The target is the RNA polymerase sigma factor SigM from Bacillota.

Target sequence: MIAGLYRRYAPELVRYIRKYTEDQAAAEDIVQETFVRGMEHGSQLDMLEESQRRAWLYRTTKNICIDRARRAQAEPPWEGEAFQNDDLTKPMVMQLCEILEPQDRAMFWLRYFEDYTAAELGEMFGIPAATVRSRMLNARRRLQKYYPEIKR

Starting binder: ESEEGQRIYERLLRALDRMKENFDEEEFQEAKREFKENKGKLSPEQAAEIMEKMIVLIVYYAPPD

In silico complex, binder last:
């Protein structure tokens, strides 16, 4: 399954991320890492609908690009153009949800912004849907401690 | 910077602020869809503010799973 996804989606993912990277080789490296991560989640990805797999691939590609720019301590290359692109939204949410463990941050984003169900996330992360639901409840409670003034 | 972006930002801001008082899930999902479709027309500061307000509404008002 993952090799078929590579052949089908790699060219469009490279085109998508290319203008946010130094050159073609950098874009290809980011996309290759995307599919390496996809191999780590292979059975969970197999359970998704095609549109959900595609969305996961796009989000993962952008996240790797942003992580590489941050590690290089470079200014994001698209500050003047970046606001035509959904991918800056996820880094901002990650900053706002820093109190969550990394996996819970990812699940929170996928659940509430990408509209995955608890069952789909359970399949994706290899845990029972009830566990996803309890972790999301706990995540919401932790976030409430850090945003109390917004509710008045 | 566009006037269209500013109008979208103001409409989303008003809708999200009103939902603090009277949350409606259908209205929230429509606001989320509109934001995702038009995010590229917003400044970074505008987009961050809208995102934060959506997170607050999720945290306090989204149904439990």
């Amino acid at each position: 399954m993952i090799a078929g996804l590579y052949r089908r989606y790699a060219p469009e993912l490279v085109r998508y991320i290319r203008k946010y990277t130094e050159d073609q080789a950098a874009a290809e490296d980011i996309v290759q890492e995307t599919f390496v991560r996809g191999m780590e989640h292979g059975s969970q990805l197999d359970m998704l609908e095609e549109s959900q797999r595609r969305a996961w691939l796009y989000r993962t590609t952008k996240n790797i690009c942003i992580d590489r720019a941050r590690r290089a301590q470079a200014e994001p290359p698209w500050e003047g153009e970046a606001f035509q692109n959904d991918d800056l939204t996820k880094p901002m949410v990650m900053q706002l949800c820093e109190i969550l463990e990394p996996q819970d941050r990812a699940m929170f984003w996928l659940r509430y912004f990408e509209d995955y169900t608890a069952a789909e996330l359970g399949e994706m992360f290899g845990i029972p849907a009830a566990t996803v639901r309890s972790r999301m409840l706990n995540a919401r409670r932790r976030l409430q401690k850090y945003y109390p003034e917004i509710k008045r | 910077e566009s006037e269209e972006g500013q109008r979208i930002y103001e409409r989303l801001l008003r809708a999200l602020d009103r939902m603090k008082e009277n949350f409606d899930e259908e209205e929230f999902q429509e606001a989320k869809r509109e934001f995702k479709e038009n995010k590229g027309k917003l400044s970074p500061e505008q987009a961050a503010e809208i995102m934060e307000k959506m997170i607050v509404l999720i945290v306090y008002y989204a149904p439990p799973d």

All structures and binding effects described here are computed, and none has been measured.

Problem: In the starting binder, Lys36 hydrogen-bonds to the backbone of target Phe113, and Met51 rests on target Val93 and Trp109. Asp65 pairs with target Arg111, while Leu42 has no steady partner. Could p.Lys36Glu/p.Leu42Ile/p.Met51Phe/p.Asp65Ser weaken the predicted interaction?

Solution: Yes, it likely weakens it. The variant cannot be placed reliably on the target, so no single change can be blamed. The starting binder remains the working design.

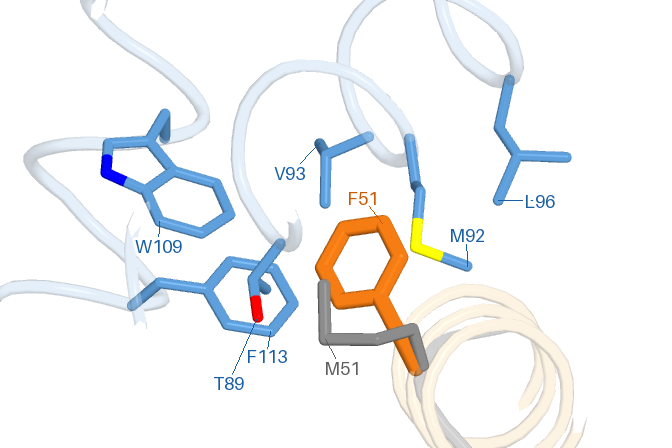
The p.Met51Phe change on the earlier pose near target Val93 and Trp109, with the old side chain gray, the new one orange and target residues blue. Only one of the repeated predictions is pictured each time, with dashes for its possible hydrogen bonds; the description keeps to bonds found in a majority of the models.

Problem: Binder Ile55, in helix 3, touches target Val93, Leu96 and Phe113, whereas Glu4, Gly40 and Lys41 make no lasting contact. Characterise the predicted binding outcome of p.Glu4Arg/p.Gly40His/p.Lys41Leu/p.Ile55Phe.

Solution: Predicted binding improves, and the changes are kept. Phe55 lies against target Leu96, Phe108 and Leu143, Arg4 forms a salt bridge with target Glu75, and His40 only grazes the surface. The larger ring may fill the hydrophobic patch better, though this round does not isolate it.

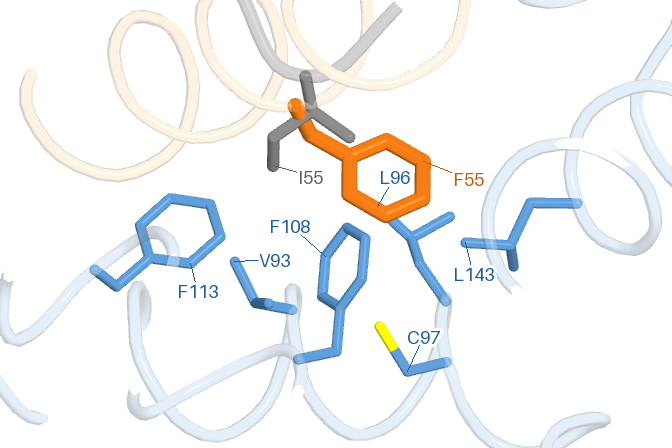
The p.Ile55Phe change among target Leu96, Phe108 and Leu143.

Problem: Binder Tyr60 hydrogen-bonds to the backbone of target Gln144 and Tyr147, and Arg18 has no steady partner. If the working design acquires p.Arg18Glu/p.Tyr60Phe, which way should binding move?

Solution: Upward, most likely, and both changes carry forward. Phe60 gives up the hydrogen bonds but nestles among target Gln144, Tyr147, Ile150 and Lys151, suggesting that the hydroxyl is dispensable. Glu18 stays off the interface, although its charge could contribute.

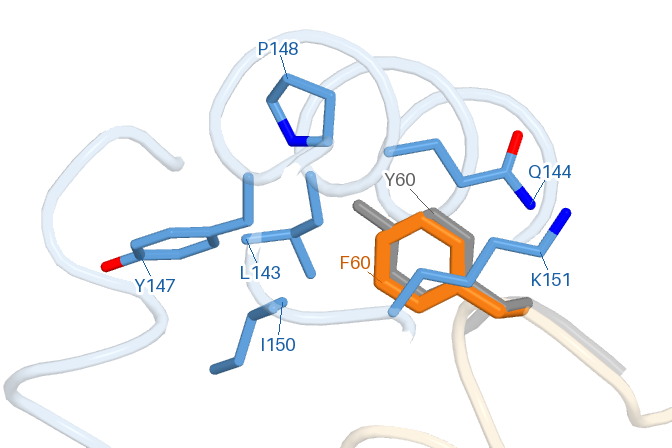
The p.Tyr60Phe change beside target Gln144, Tyr147 and Ile150.

Problem: Binder Met51 now touches target Thr89, Met92, Trp109 and Phe113. Determine whether p.Met51His retains, exceeds or falls short of the working design's predicted binding.

Solution: It is predicted to fall short and is dropped. His51 reaches only target Phe113. A rigid, polar ring probably fits this largely nonpolar surface less well than flexible methionine.

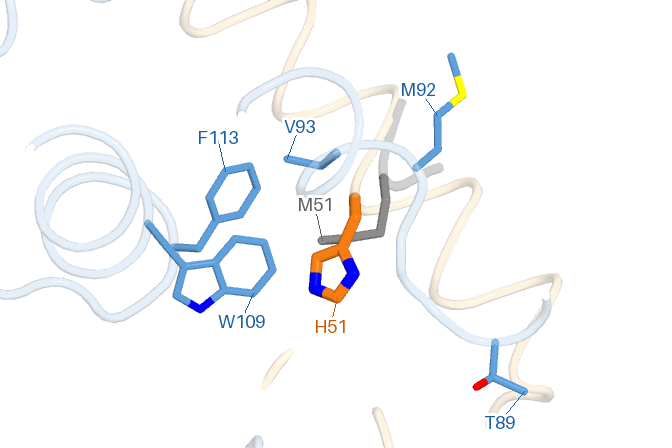
The p.Met51His change near target Met92, Trp109 and Phe113.

Problem: In binder helix 2, Phe35 brushes target Thr89, and Lys36 bonds to target Asp115 and the Phe113 backbone. Met51 sits as before. In predicted binding, is p.Phe35Tyr/p.Lys36Phe/p.Met51Ala an improvement or a regression?

Solution: A predicted improvement, which becomes the working design. The binder shifts, Tyr35 hydrogen-bonds to target Thr89, and Phe36 covers target Thr89, Trp109 and Phe113. Ala51 makes only light contact. Phe36 seems to take over surface vacated by methionine, so the changes may work together.

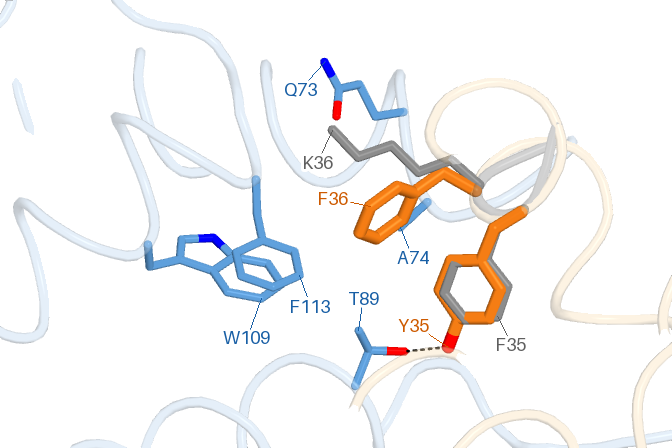
The p.Lys36Phe/p.Phe35Tyr changes near target Thr89, Trp109 and Phe113, with the old binder laid onto the new pose.

Problem: Binder Phe55 sits among target Leu96, Phe108, Leu143 and Tyr147. Could p.Phe55Lys weaken the predicted interaction?

Solution: Yes, it likely weakens it greatly, and Phe55 stays. No dependable pose emerges, presumably because lysine removes the aromatic packing and brings a charge into a hydrophobic pocket.

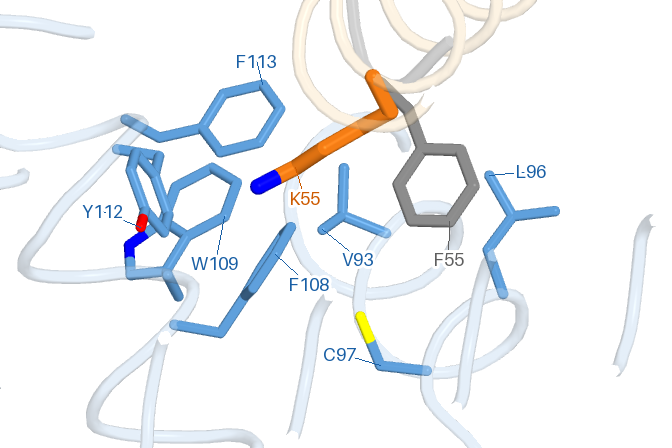
The p.Phe55Lys change on the earlier pose near target Leu96 and Phe108.

Problem: Binder Val59, a helical turn further on, contacts target Phe108, Leu143 and Gln144. Characterise the predicted binding outcome of p.Val59Asp.

Solution: Predicted binding is severely impaired, so valine stays. The model finds no convincing placement. Burying a carboxylate against these nonpolar side chains would probably cost too much in lost hydration.

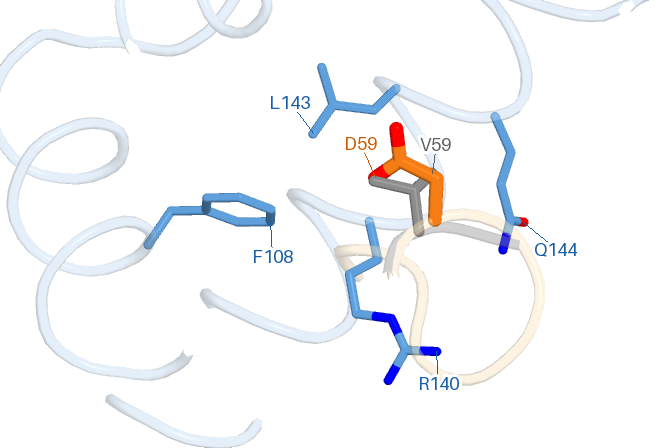
The p.Val59Asp change on the earlier pose near target Phe108 and Leu143.

Problem: Binder Glu52 leans on target Met92. If the working design acquires p.Glu52Val, which way should binding move?

Solution: Sharply downward, most likely, and the change is discarded. Val52 still touches target Met92, but the pose shifts. Binder Ile8 moves onto the target, while Lys32 and Tyr35 lose their hydrogen bonds to target Tyr112 and Thr89, respectively. The local contact does not explain the shift.

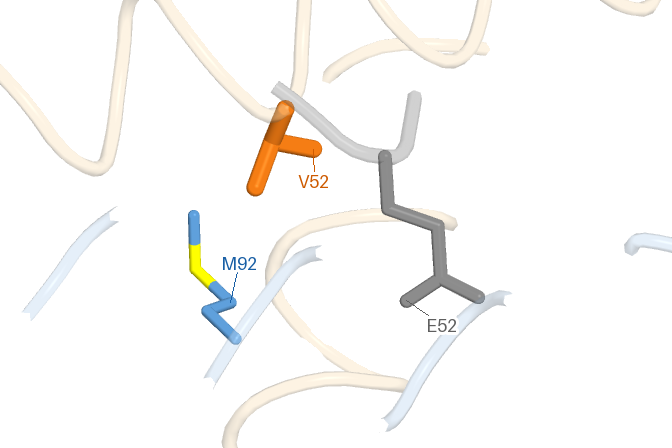
The p.Glu52Val change beside target Met92, with the old binder laid onto the new pose.

Problem: Binder Tyr35 bonds to target Thr89, Glu52 touches target Met92, Val56 meets target Ile150, and Phe60 lies on target Gln144, Tyr147 and Ile150. Determine whether p.Tyr35Phe/p.Glu52Lys/p.Val56Gln/p.Phe60Asn retains, exceeds or falls short of the working design's predicted binding.

Solution: It is predicted to fall far short and is set aside. Phe35 lacks the hydrogen bond, Lys52 moves to target Leu96, and Gln56 stays on target Ile150. Asn60 bonds to that residue's backbone but leaves target Gln144 and Tyr147. Lost aromatic packing may matter, but the causes cannot be separated.

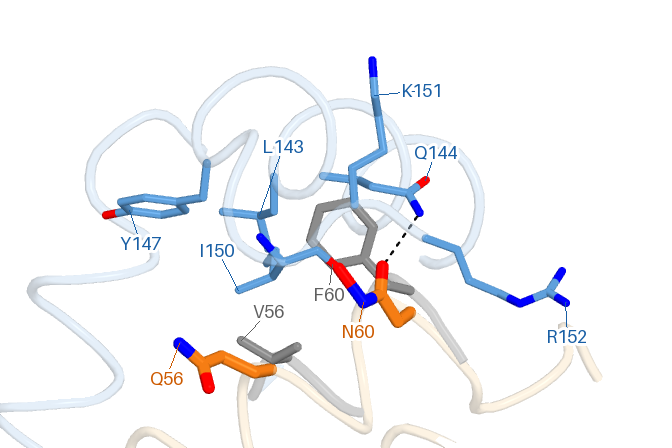
The p.Phe60Asn/p.Val56Gln changes near target Tyr147, Ile150 and Lys151.

Problem: Binder Glu52 rests on target Met92, and Pro64, in the tail, skims target Leu137 and Arg140. In predicted binding, is p.Glu52Asp/p.Pro64Arg an improvement or a regression?

Solution: A large predicted regression, so neither change is kept. The pose becomes uncertain. Aspartate may be too short to pack as glutamate does, or the new arginine may be repelled by target Arg140.

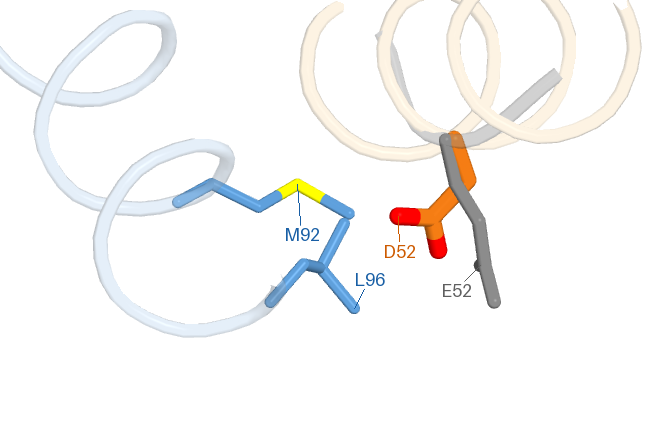
The p.Glu52Asp change on the earlier pose near target Met92 and Leu96.

Problem: Binder Leu41 grazes target Phe83, Glu52 touches target Met92, and Phe60 contacts target Gln144, Tyr147 and Ile150. Could p.Leu41Val/p.Glu52Ile/p.Phe60Leu weaken the predicted interaction?

Solution: Yes, it likely does, and the working design stands. Val41 has no steady contact, Ile52 stays on target Met92, and Leu60 slides toward target Lys151 and Arg152. The binder shifts and loses the same hydrogen bonds as with Val52, hinting that a beta-branched residue at 52 is involved.

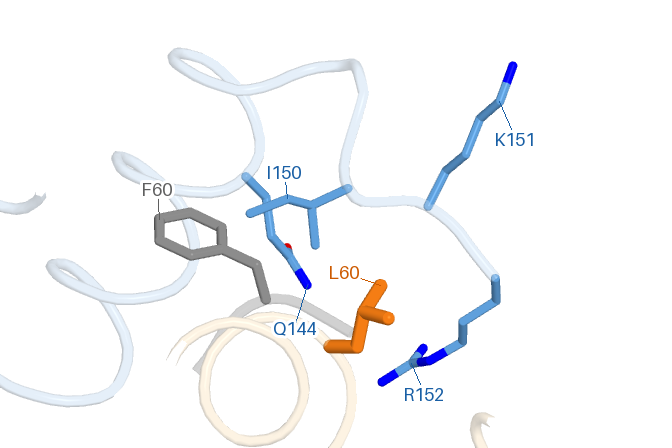
The p.Phe60Leu change near target Ile150, Lys151 and Arg152, with the old binder laid onto the new pose.

Problem: Binder Ala47, early in helix 3, makes faint contact with target Asn85. Characterise the predicted binding outcome of p.Ala47Gln.

Solution: Predicted binding improves, and Gln47 is adopted. It hydrogen-bonds to the backbone of target Leu88, and binder Glu52 gains contact with target Leu96 and Ile150. The longer, polar side chain apparently reaches a loop backbone that alanine cannot.

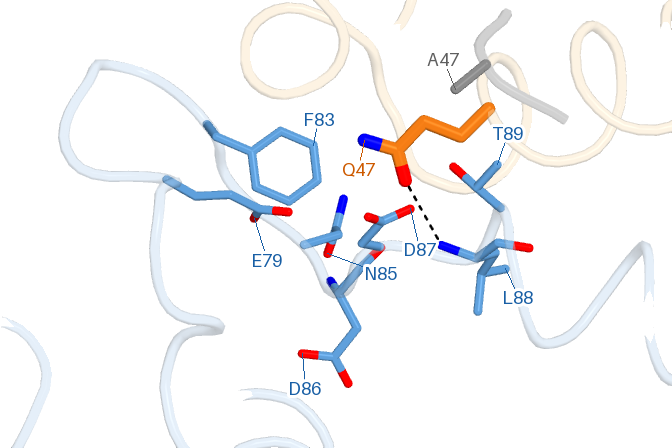
The p.Ala47Gln change beside target Asn85 and Leu88.

Problem: Binder Val56 touches target Ile150 and Lys151. If the working design acquires p.Val56Ile, which way should binding move?

Solution: Probably nowhere, so valine stays. Ile56 has the same partners, suggesting that the extra carbon is tolerated but adds little.

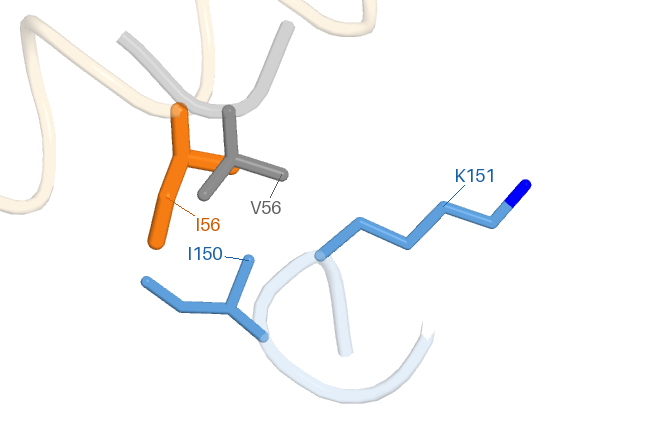
The p.Val56Ile change beside target Ile150 and Lys151.

Problem: Binder Lys39 forms a salt bridge with target Asp87, while Met19 has no steady partner. Determine whether p.Met19Leu/p.Lys39Gln retains, exceeds or falls short of the working design's predicted binding.

Solution: It is predicted to retain it, and the working design is unchanged. Leu19 stays off the interface, and Gln39 hydrogen-bonds to target Thr89, perhaps offsetting the lost salt bridge.

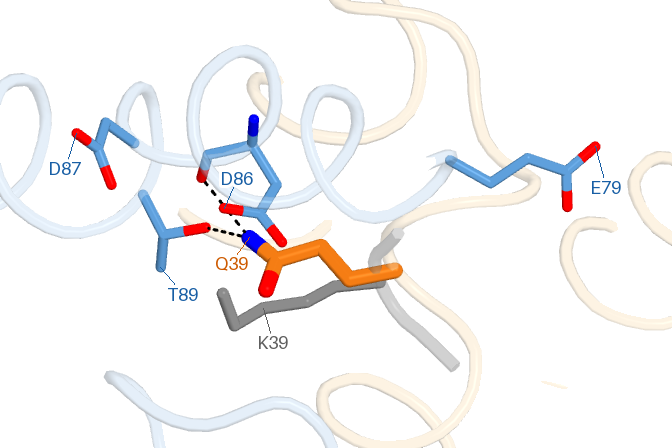
The p.Lys39Gln change near target Asp87 and Thr89.

Problem: With Gln47 in place, binder Val59 still contacts target Phe108, Leu143 and Gln144. In predicted binding, is p.Val59Asp now an improvement or a regression?

Solution: A large predicted regression, and it is rejected again. The binder adopts a different pose, with Asp59 bonding to target Tyr16 and Lys62. The original pocket again appears unable to accommodate the charge.

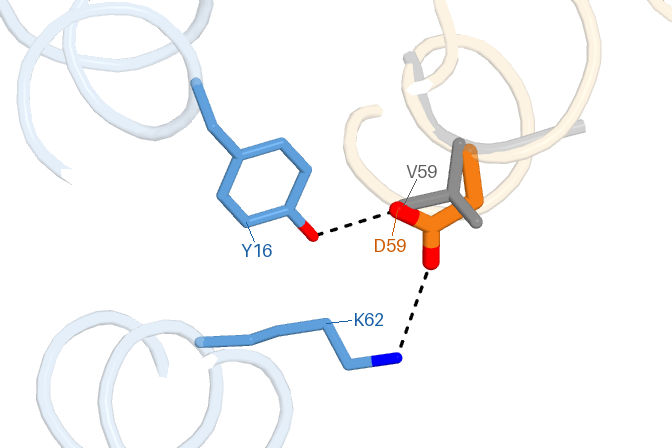
The p.Val59Asp change beside target Tyr16 and Lys62, with the old binder laid onto the new pose.

Problem: Binder Pro44 lies against target Phe83 and Leu88, and Lys53 has no lasting contact. Could p.Pro44Arg/p.Lys53Gln weaken the predicted interaction?

Solution: Unlikely; it should stay similar, and the changes are not adopted. Arg44 keeps target Leu88 but loses Phe83, and Gln53 remains uninvolved. This edge of the interface seems tolerant.

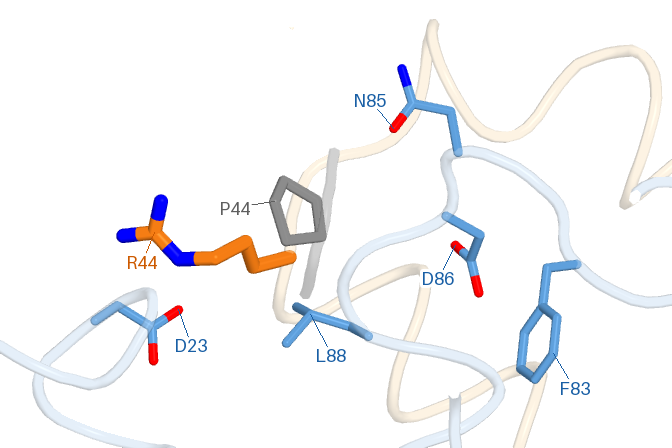
The p.Pro44Arg change near target Phe83 and Leu88.

The best design is the one completed by p.Ala47Gln. It has a confidently modelled interface and is predicted to bind far better than the start.

Final binder: ESERGQRIYERLLRALDEMKENFDEEEFQEAKREYFENKHLLSPEQQAEIAEKMFVLIVFYAPPD

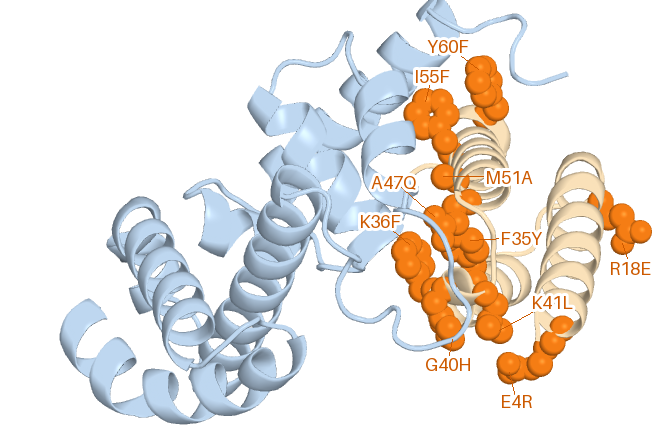
The final complex, with the target pale blue, the binder pale orange and side chains that differ from the start as orange spheres.

The predictions favor a nonpolar face on binder helix 3. Phe55, Ile58 and Val59 cover the target patch formed by Leu96, Phe108, Phe113 and Leu143, with valine or isoleucine at 56 and Phe60 beside target Ile150. Binder Tyr35, Phe36 and a small Ala51 are favored as a set around target Thr89 and Trp109.

Around that core, the preferred design uses polar groups: binder Gln47 bonds to the target Leu88 backbone, Lys32 pairs with target Asp115, and Asp65 with target Arg111. The predictions argue for keeping Glu52, since every variant replacing it fares worse, and against histidine at 51 or a charge like Lys55 or Asp59 in the core.